User: Here is the target, large ribosomal subunit protein uL24 from a Planctomycetota bacterium: MSLLKREDLVQVISGADKGKRGKVLRVDHDKYRVIVQGVGLVYKHLKRSQKHPNGGRIQLESSIAISNVMFVDPKTDEPTRMRRGVGKAGKRIRMSVKSGNPV

And here is the starting nanobody: QVQLVESGGGLVQPGGSLRLSCVASGFSFDDLDGLVLGWFRQAPGKEREGLSLIPVWVDGRTSYSDSVKGRFTISRDNAKNTVYLQMNSLKPEDTAVYYCVAFRNLYGKLYDYWGQGTQVTVSS

Backbone model:
Amino acid sequence: MSLLKREDLVQVISGADKGKRGKVLRVDHDKYRVIVQGVGLVYKHLKRSQKHPNGGRIQLESSIAISNVMFVDPKTDEPTRMRRGVGKAGKRIRMSVKSGNPV
Amino acid sequence: QVQLVESGGGLVQPGGSLRLSCVASGFSFDDLDGLVLGWFRQAPGKEREGLSLIPVWVDGRTSYSDSVKGRFTISRDNAKNTVYLQMNSLKPEDTAVYYCVAFRNLYGKLYDYWGQGTQVTVSS
Repeated sequence: MSLLKREDLVQVISGADKGKRGKVLRVDHDKYRVIVQGVGLVYKHLKRSQKHPNGGRIQLESSIAISNVMFVDPKTDEPTRMRRGVGKAGKRIRMSVKSGNPV
Repeated sequence: QVQLVESGGGLVQPGGSLRLSCVASGFSFDDLDGLVLGWFRQAPGKEREGLSLIPVWVDGRTSYSDSVKGRFTISRDNAKNTVYLQMNSLKPEDTAVYYCVAFRNLYGKLYDYWGQGTQVTVSS
């Protein structure tokens, strides 16, 4: 099971959008997929007769494989693996492997 | 297989309120393929008009047309696979057939699915 969460900053490390960074919008742990803001963009142009407040285009992100992204530590601005750790009161937390800090 | 079914339409007096519901089947709002839900309407003799759109996983990207902003509110309940349109301060100009729509991403292409529509009539 991936340690990624919504709102994490990730960098795409493989595939068509390699190098891009974005916020995690949704994670599917069962299918091992993730939606990242600004990554895997698709769109649909609406016909002129279907006007709507945002012009004639619907745009949203496609899911990509979780293995194609890596968490970016906000303090160090570096991609890093994560591991499980133990926080206050014995609670499970996430730790940056590279820095050793809670994330 | 994919279905969108609207309900909650009817006759209402000016200044009144209605709440439309749209239940989706054949797919889940929690599916990570990508999904935008919305409401459109079409009055007799007029072009179809988009009212509101909501991306399922990004709350801050909800949009409204100027004609309904401040009076209509889109919301969703993913557990019930349902999207809503709360319509307040209704006017005779709001008389139309109201359609629920889903724009689903299937392998990099967006497909639109539409309900059958529900009639809303605002009249004295």

Where do they meet?

Expert: All structures and outcomes here are model predictions rather than experimental findings. Numbering runs sequentially along each chain, without an antibody scheme.

The binder's CDR3 covers a largely hydrophobic target patch of Val42, Tyr43, Lys44, Leu46, Ile58 and Leu60. CDR1 and CDR2 reach the area around target Arg26, while the framework meets the target loop from Ser49 to Asn54.

User: Binder Leu53 in CDR2 rests against target Ile58. Is p.Leu53Val predicted to bind more tightly or more loosely than the start?

Expert: More loosely, so leucine stays. The mutant has no reliable pose, but valine may be too short to reach Ile58.

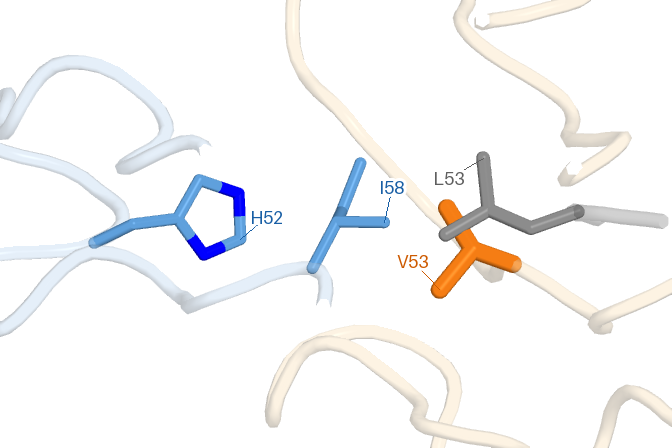
p.Leu53Val near target His52 and Ile58, with the old side chain gray, the new one orange and target residues blue. Throughout, dashed lines are the polar contacts of just the one model drawn; some don't hold up in repeat predictions, and the text doesn't count them.

User: Binder Leu110 in CDR3 touches target Val42, Tyr43, Lys44, Ile58 and Leu60. How does p.Leu110Gln stack up against the start?

Expert: Behind it in predicted binding, so it is dropped. Its placement is uncertain, though a polar amide probably suits this greasy patch poorly.

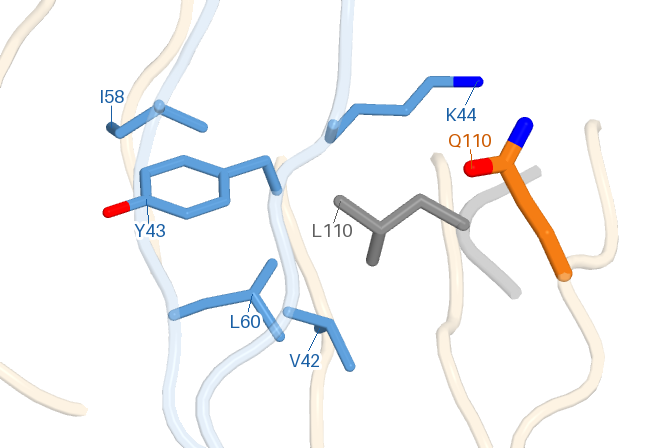
p.Leu110Gln among target Val42, Tyr43, Lys44, Ile58 and Leu60.

User: Binder Phe103 in CDR3 lies against target Lys44, Leu46 and Ile58. Briefly, what does p.Phe103Ile do to binding?

Expert: It has about no predicted effect, and phenylalanine stays. Isoleucine keeps Leu46 and Ile58 but loses Lys44. Binder Asp112 gains contact with target Leu46, perhaps compensating, while binder Leu110 leaves Ile58 and binder Gly50 loses its backbone hydrogen bond to target Lys51.

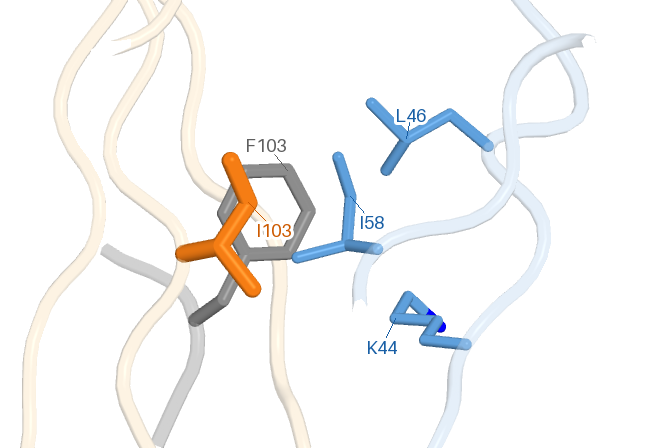
p.Phe103Ile beside target Lys44, Leu46 and Ile58.

User: Binder Arg61 in CDR2 forms a salt bridge with target Glu61 and a hydrogen bond to the backbone of target Gln59, while Leu110 sits on the hydrophobic patch. Does p.Arg61Asn + p.Leu110Asp make a weaker binder?

Expert: Yes, it is predicted to be far weaker, and neither mutation is kept. No dependable pose emerges. Burying aspartate's charge is a plausible cause, although the two effects are not separated.

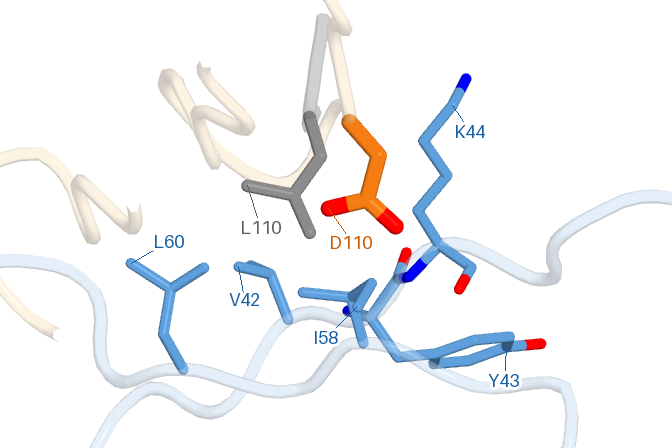
p.Leu110Asp laid onto the earlier design's pose, with target Val42, Tyr43, Lys44, Ile58 and Leu60.

User: Binder Phe103 and Leu110 share target Lys44 and Ile58. Summarise the binding consequence of p.Phe103Ile + p.Leu110Ile.

Expert: Greatly reduced predicted binding, so the start remains the best design so far. The mutant cannot be placed with confidence. Reshaping two side chains on one patch may disturb their joint fit.

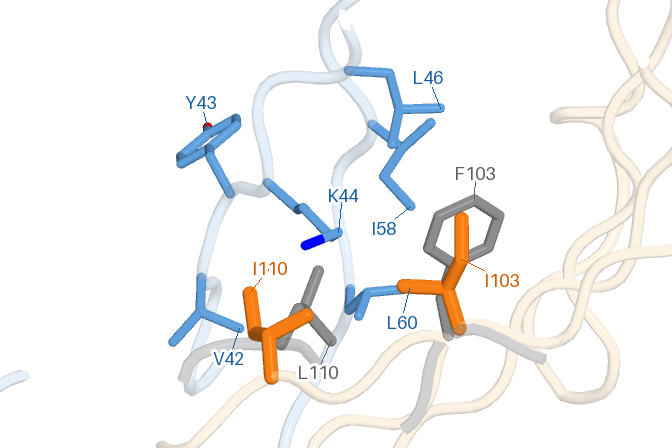
p.Phe103Ile + p.Leu110Ile against the target patch around Lys44, Leu46 and Ile58.

User: With Leu110 still on that patch, is p.Leu110Ile alone tighter or looser?

Expert: Tighter in the prediction, making it the best design so far. Isoleucine touches the same target residues, while binder Phe40 gains target His52 and binder Asn105 gains target Leu60. Its different branching may seat the binder better while staying hydrophobic. The benefit evidently depends on context, since it vanishes alongside p.Phe103Ile.

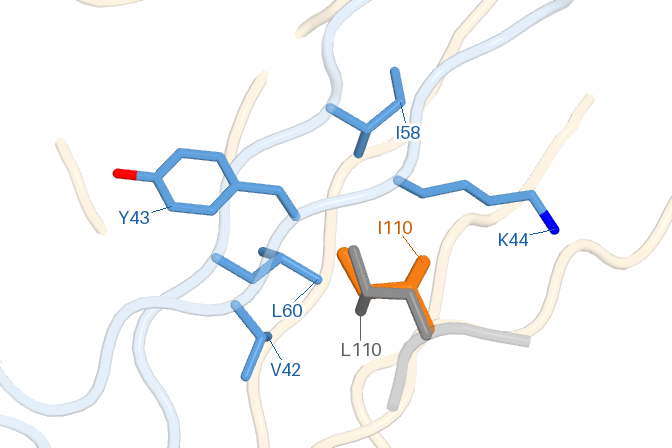
p.Leu110Ile among target Val42, Tyr43, Lys44, Ile58 and Leu60.

User: In CDR1, Gly34 grazes target Leu60 and Glu61, and Val36 contacts target Ile58 and Leu60. How does p.Gly34Ser + p.Val36Arg compare with the Ile110 design?

Expert: Far behind in predicted binding, so both are discarded. There is no trustworthy pose. A long, charged arginine probably fits badly against those hydrocarbon side chains, though replacing glycine could also strain the loop.

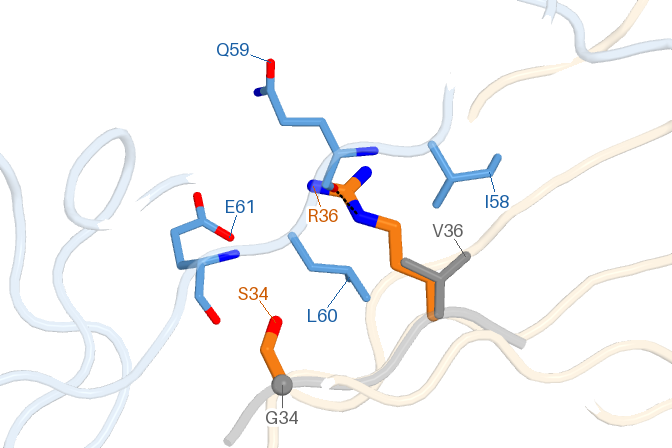
p.Gly34Ser + p.Val36Arg near target Ile58, Gln59, Leu60 and Glu61.

User: In CDR2, Asp59 only brushes target Arg6, and Arg61 pairs with target Glu61. In short, p.Asp59Ser + p.Arg61Asn and binding?

Expert: The pair improves predicted binding and is carried forward with Ile110. Binder Asn61 has no stable contact, but Ser59 hydrogen-bonds to target Glu61 through both backbone and side chain. Binder Val58 settles against target Leu60 and Glu61, while binder Gly50 loses its bond to target Lys51. Replacing an acid with a hydroxyl near glutamate may outweigh the lost salt bridge, but neither mutation is tested alone.

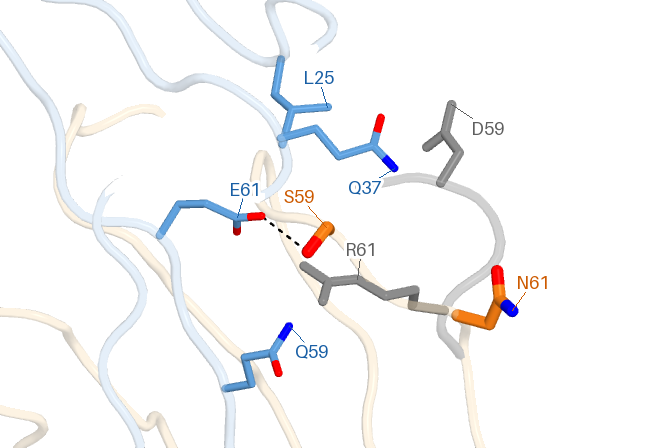
p.Asp59Ser + p.Arg61Asn, with the old binder laid onto the new pose, near target Leu25, Gln37, Gln59 and Glu61.

User: Binder Val58 now leans on target Leu60 and Glu61, whereas Leu106 in CDR3 has no lasting contact. Does p.Val58Gly + p.Leu106Ile weaken binding?

Expert: Yes, greatly in the prediction, so neither is kept. Gly58 only skims target Leu25 and Glu61. Binder Ser59 gains target Gln37, but binder Ser63 loses its hydrogen bond to target Asn54. Lost valine packing and a floppier loop seem likely causes, although Ile106 may contribute.

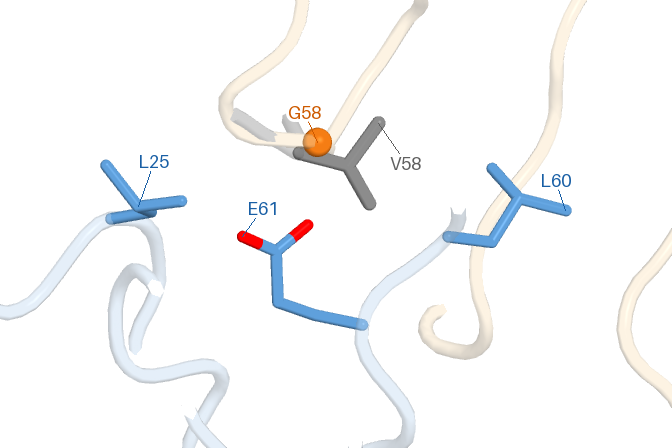
p.Val58Gly beside target Leu25, Leu60 and Glu61.

User: Asp30 in CDR1 makes a backbone hydrogen bond to target Arg26. Asn105 in CDR3 touches target Val42 and Leu60 and hydrogen-bonds to target Ser62 and the Glu61 backbone. Sum up p.Asp30Glu + p.Asn105Trp.

Expert: Sharply reduced predicted binding, and the pair is dropped. Its pose is unresolved. Tryptophan may be too bulky for asparagine's niche, though a cost from Glu30 cannot be excluded.

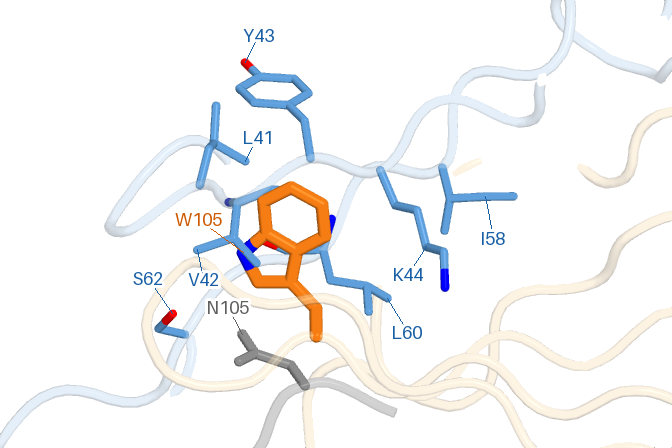
p.Asn105Trp laid onto the earlier design's pose, near target Val42, Leu60 and Ser62.

User: Binder Asp30 bonds to target Arg26, and Leu53 now contacts target Pro53 and Ile58. Is p.Asp30Gln + p.Leu53Phe tighter or looser than the best design so far?

Expert: Looser, as modelled, so it is set aside. Gln30 keeps the backbone bond, while Phe53 keeps Pro53 but loses Ile58, as does binder Ile110. The framework gains contacts with target Ser49 and Lys51 and loses others with Leu46 and His52. Since valine also falls short, position 53 may need leucine's intermediate size.

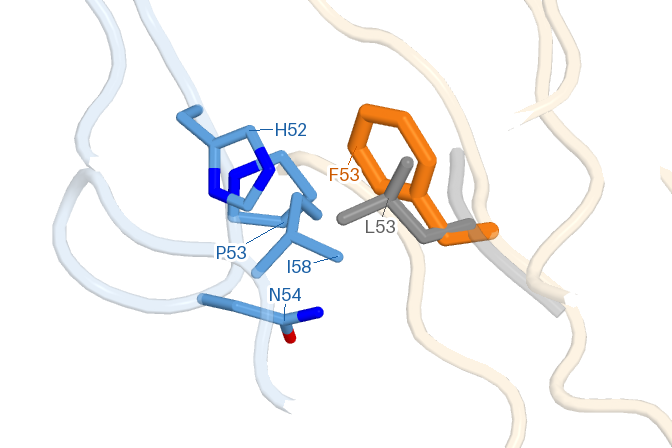
p.Leu53Phe beside target His52, Pro53, Asn54 and Ile58.

User: In CDR3, Phe103 covers target Lys44, Leu46 and Ile58, and Asp112 forms a salt bridge with that lysine. Where does p.Phe103Val + p.Asp112Gly stand?

Expert: Far behind the best design so far in computed binding, and it is not kept. Val103 reaches target Lys44, Ile58 and Leu60 but not Leu46, and Gly112 hardly meets Lys44. Contacts with target His52 and Pro53 also go, despite gains at Arg33, Leu60 and Ser62. Losing the ring and the charge pair together probably undermines CDR3's hold.

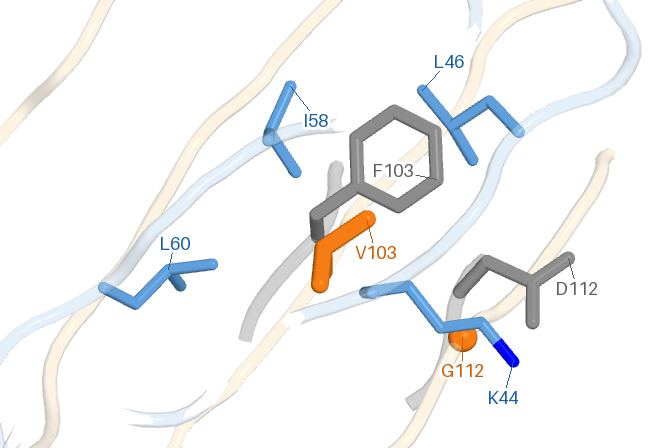
p.Phe103Val + p.Asp112Gly near target Lys44, Leu46, Ile58 and Leu60.

User: Binder Asn105 still touches target Val42 and Leu60 and bonds to Glu61 and Ser62. Briefly, p.Asn105Ala and binding?

Expert: Essentially no predicted effect, so asparagine stays. Alanine nestles against Leu60 and Ser62 without those hydrogen bonds. They may do little more than repay the cost of taking the amide out of water.

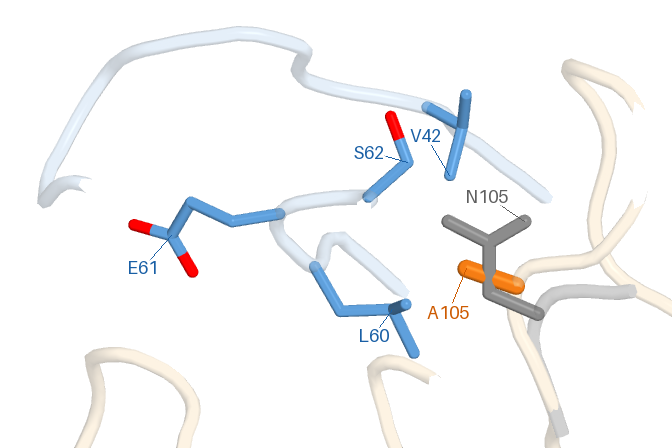
p.Asn105Ala beside target Val42, Leu60, Glu61 and Ser62.

User: Trp57 in CDR2 lies against target Arg26. Would p.Trp57Leu make a weaker binder?

Expert: Yes, it is predicted to be weaker, so tryptophan remains. Leucine still touches Arg26, so the contacts alone do not explain this. A broad aromatic face may suit arginine's flat, charged group better.

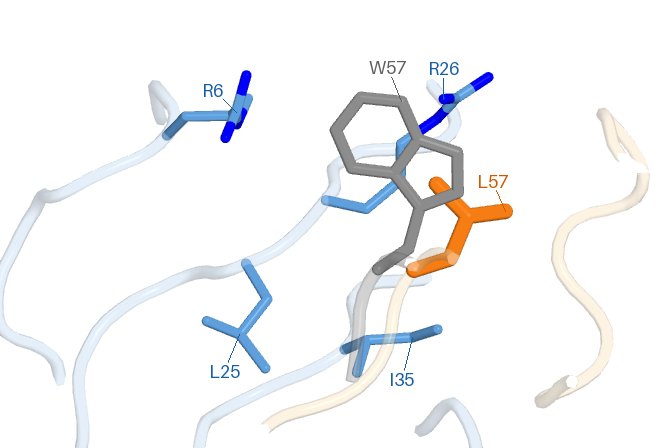
p.Trp57Leu near target Arg6, Leu25, Arg26 and Ile35.

User: In CDR1, Leu32 contacts target Arg26, Asp28, Arg33, Ile35 and Ser63, while binder Asp33 has no consistent partner. Summarise the consequence of p.Leu32Pro + p.Asp33Val.

Expert: Enhanced predicted binding, and both join the best design so far. Pro32 keeps only Arg26 and Asp28, and Val33 grazes Ile35. Binder Asn105 adds a hydrogen bond to the backbone of target Leu60 and packing against Ser62, while binder Ile110 loses target Ile58. These contacts do not clearly explain the gain. Proline may stiffen the loop, or removing the charge may help.

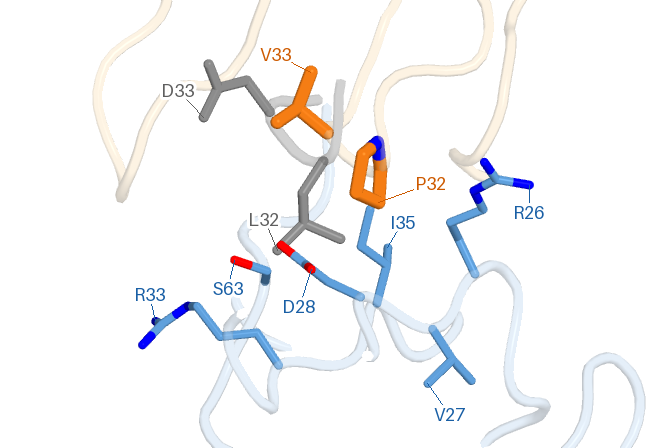
p.Leu32Pro + p.Asp33Val near target Arg26, Asp28, Arg33 and Ile35.

User: Binder Trp57 rests on target Arg26, and Arg104 in CDR3 just reaches target Leu60. Is p.Trp57Tyr + p.Arg104Lys tighter or looser?

Expert: Looser, by prediction, so neither is adopted. Both new residues keep those contacts, but binder Pro32 loses Arg26. Like leucine, tyrosine may be too small to replace tryptophan, though the lysine's share is unknown.

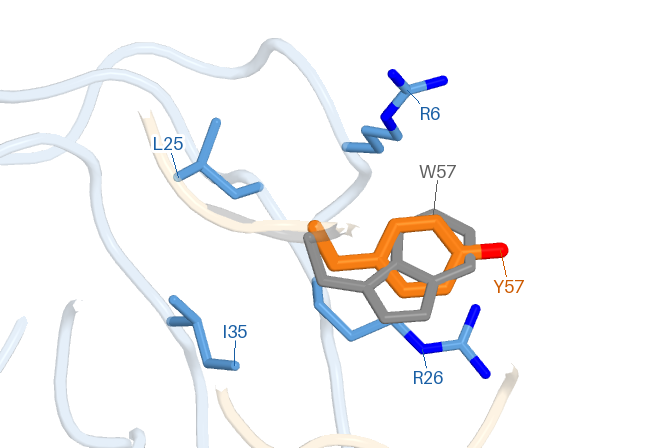
p.Trp57Tyr near target Arg6, Leu25, Arg26 and Ile35.

User: Which design comes out best overall?

Expert: The one carrying p.Leu32Pro + p.Asp33Val + p.Asp59Ser + p.Arg61Asn + p.Leu110Ile. It is predicted to bind far better than the start, with a confidently modelled interface.

Its sequence is: QVQLVESGGGLVQPGGSLRLSCVASGFSFDDPVGLVLGWFRQAPGKEREGLSLIPVWVSGNTSYSDSVKGRFTISRDNAKNTVYLQMNSLKPEDTAVYYCVAFRNLYGKIYDYWGQGTQVTVSS

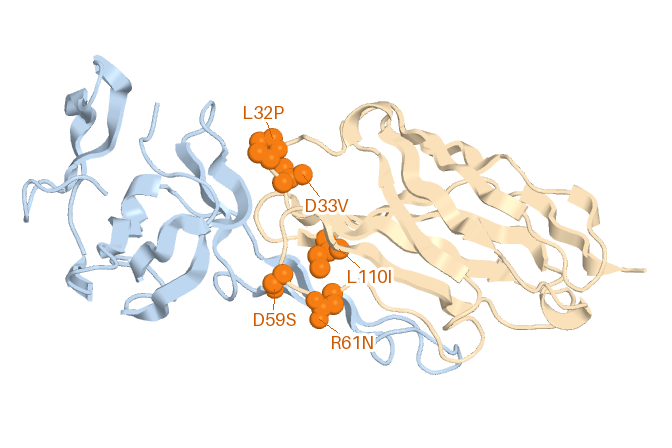
The whole final complex, with the target pale blue, the binder pale orange and side chains that differ from the start as orange spheres.

User: What does this target want from a binder?

Expert: The predictions favor closely fitted hydrophobic side chains over the target patch around Lys44, Ile58 and Leu60: binder Ile110 together with Phe103, supported by Val36, Leu53 and Val58. Around that core, they favor a large aromatic at binder position 57 against target Arg26, and Ser59 bonding to target Glu61, accompanied by binder Asn61. Binder Pro32 and Val33 are likewise supported only as a pair. The favored design also keeps Asp112 opposite target Lys44, and framework contacts along the target's Ser49 to Asn54 loop. Binder position 105 accepts either asparagine or alanine.

The predictions disfavor polar residues at binder position 110, valine at 53 and a smaller side chain at 57. Paired mutations also caution against arginine at 36, phenylalanine at 53, glycine at 58 or 112, tryptophan at 105, and shrinking Phe103 once Ile110 is present.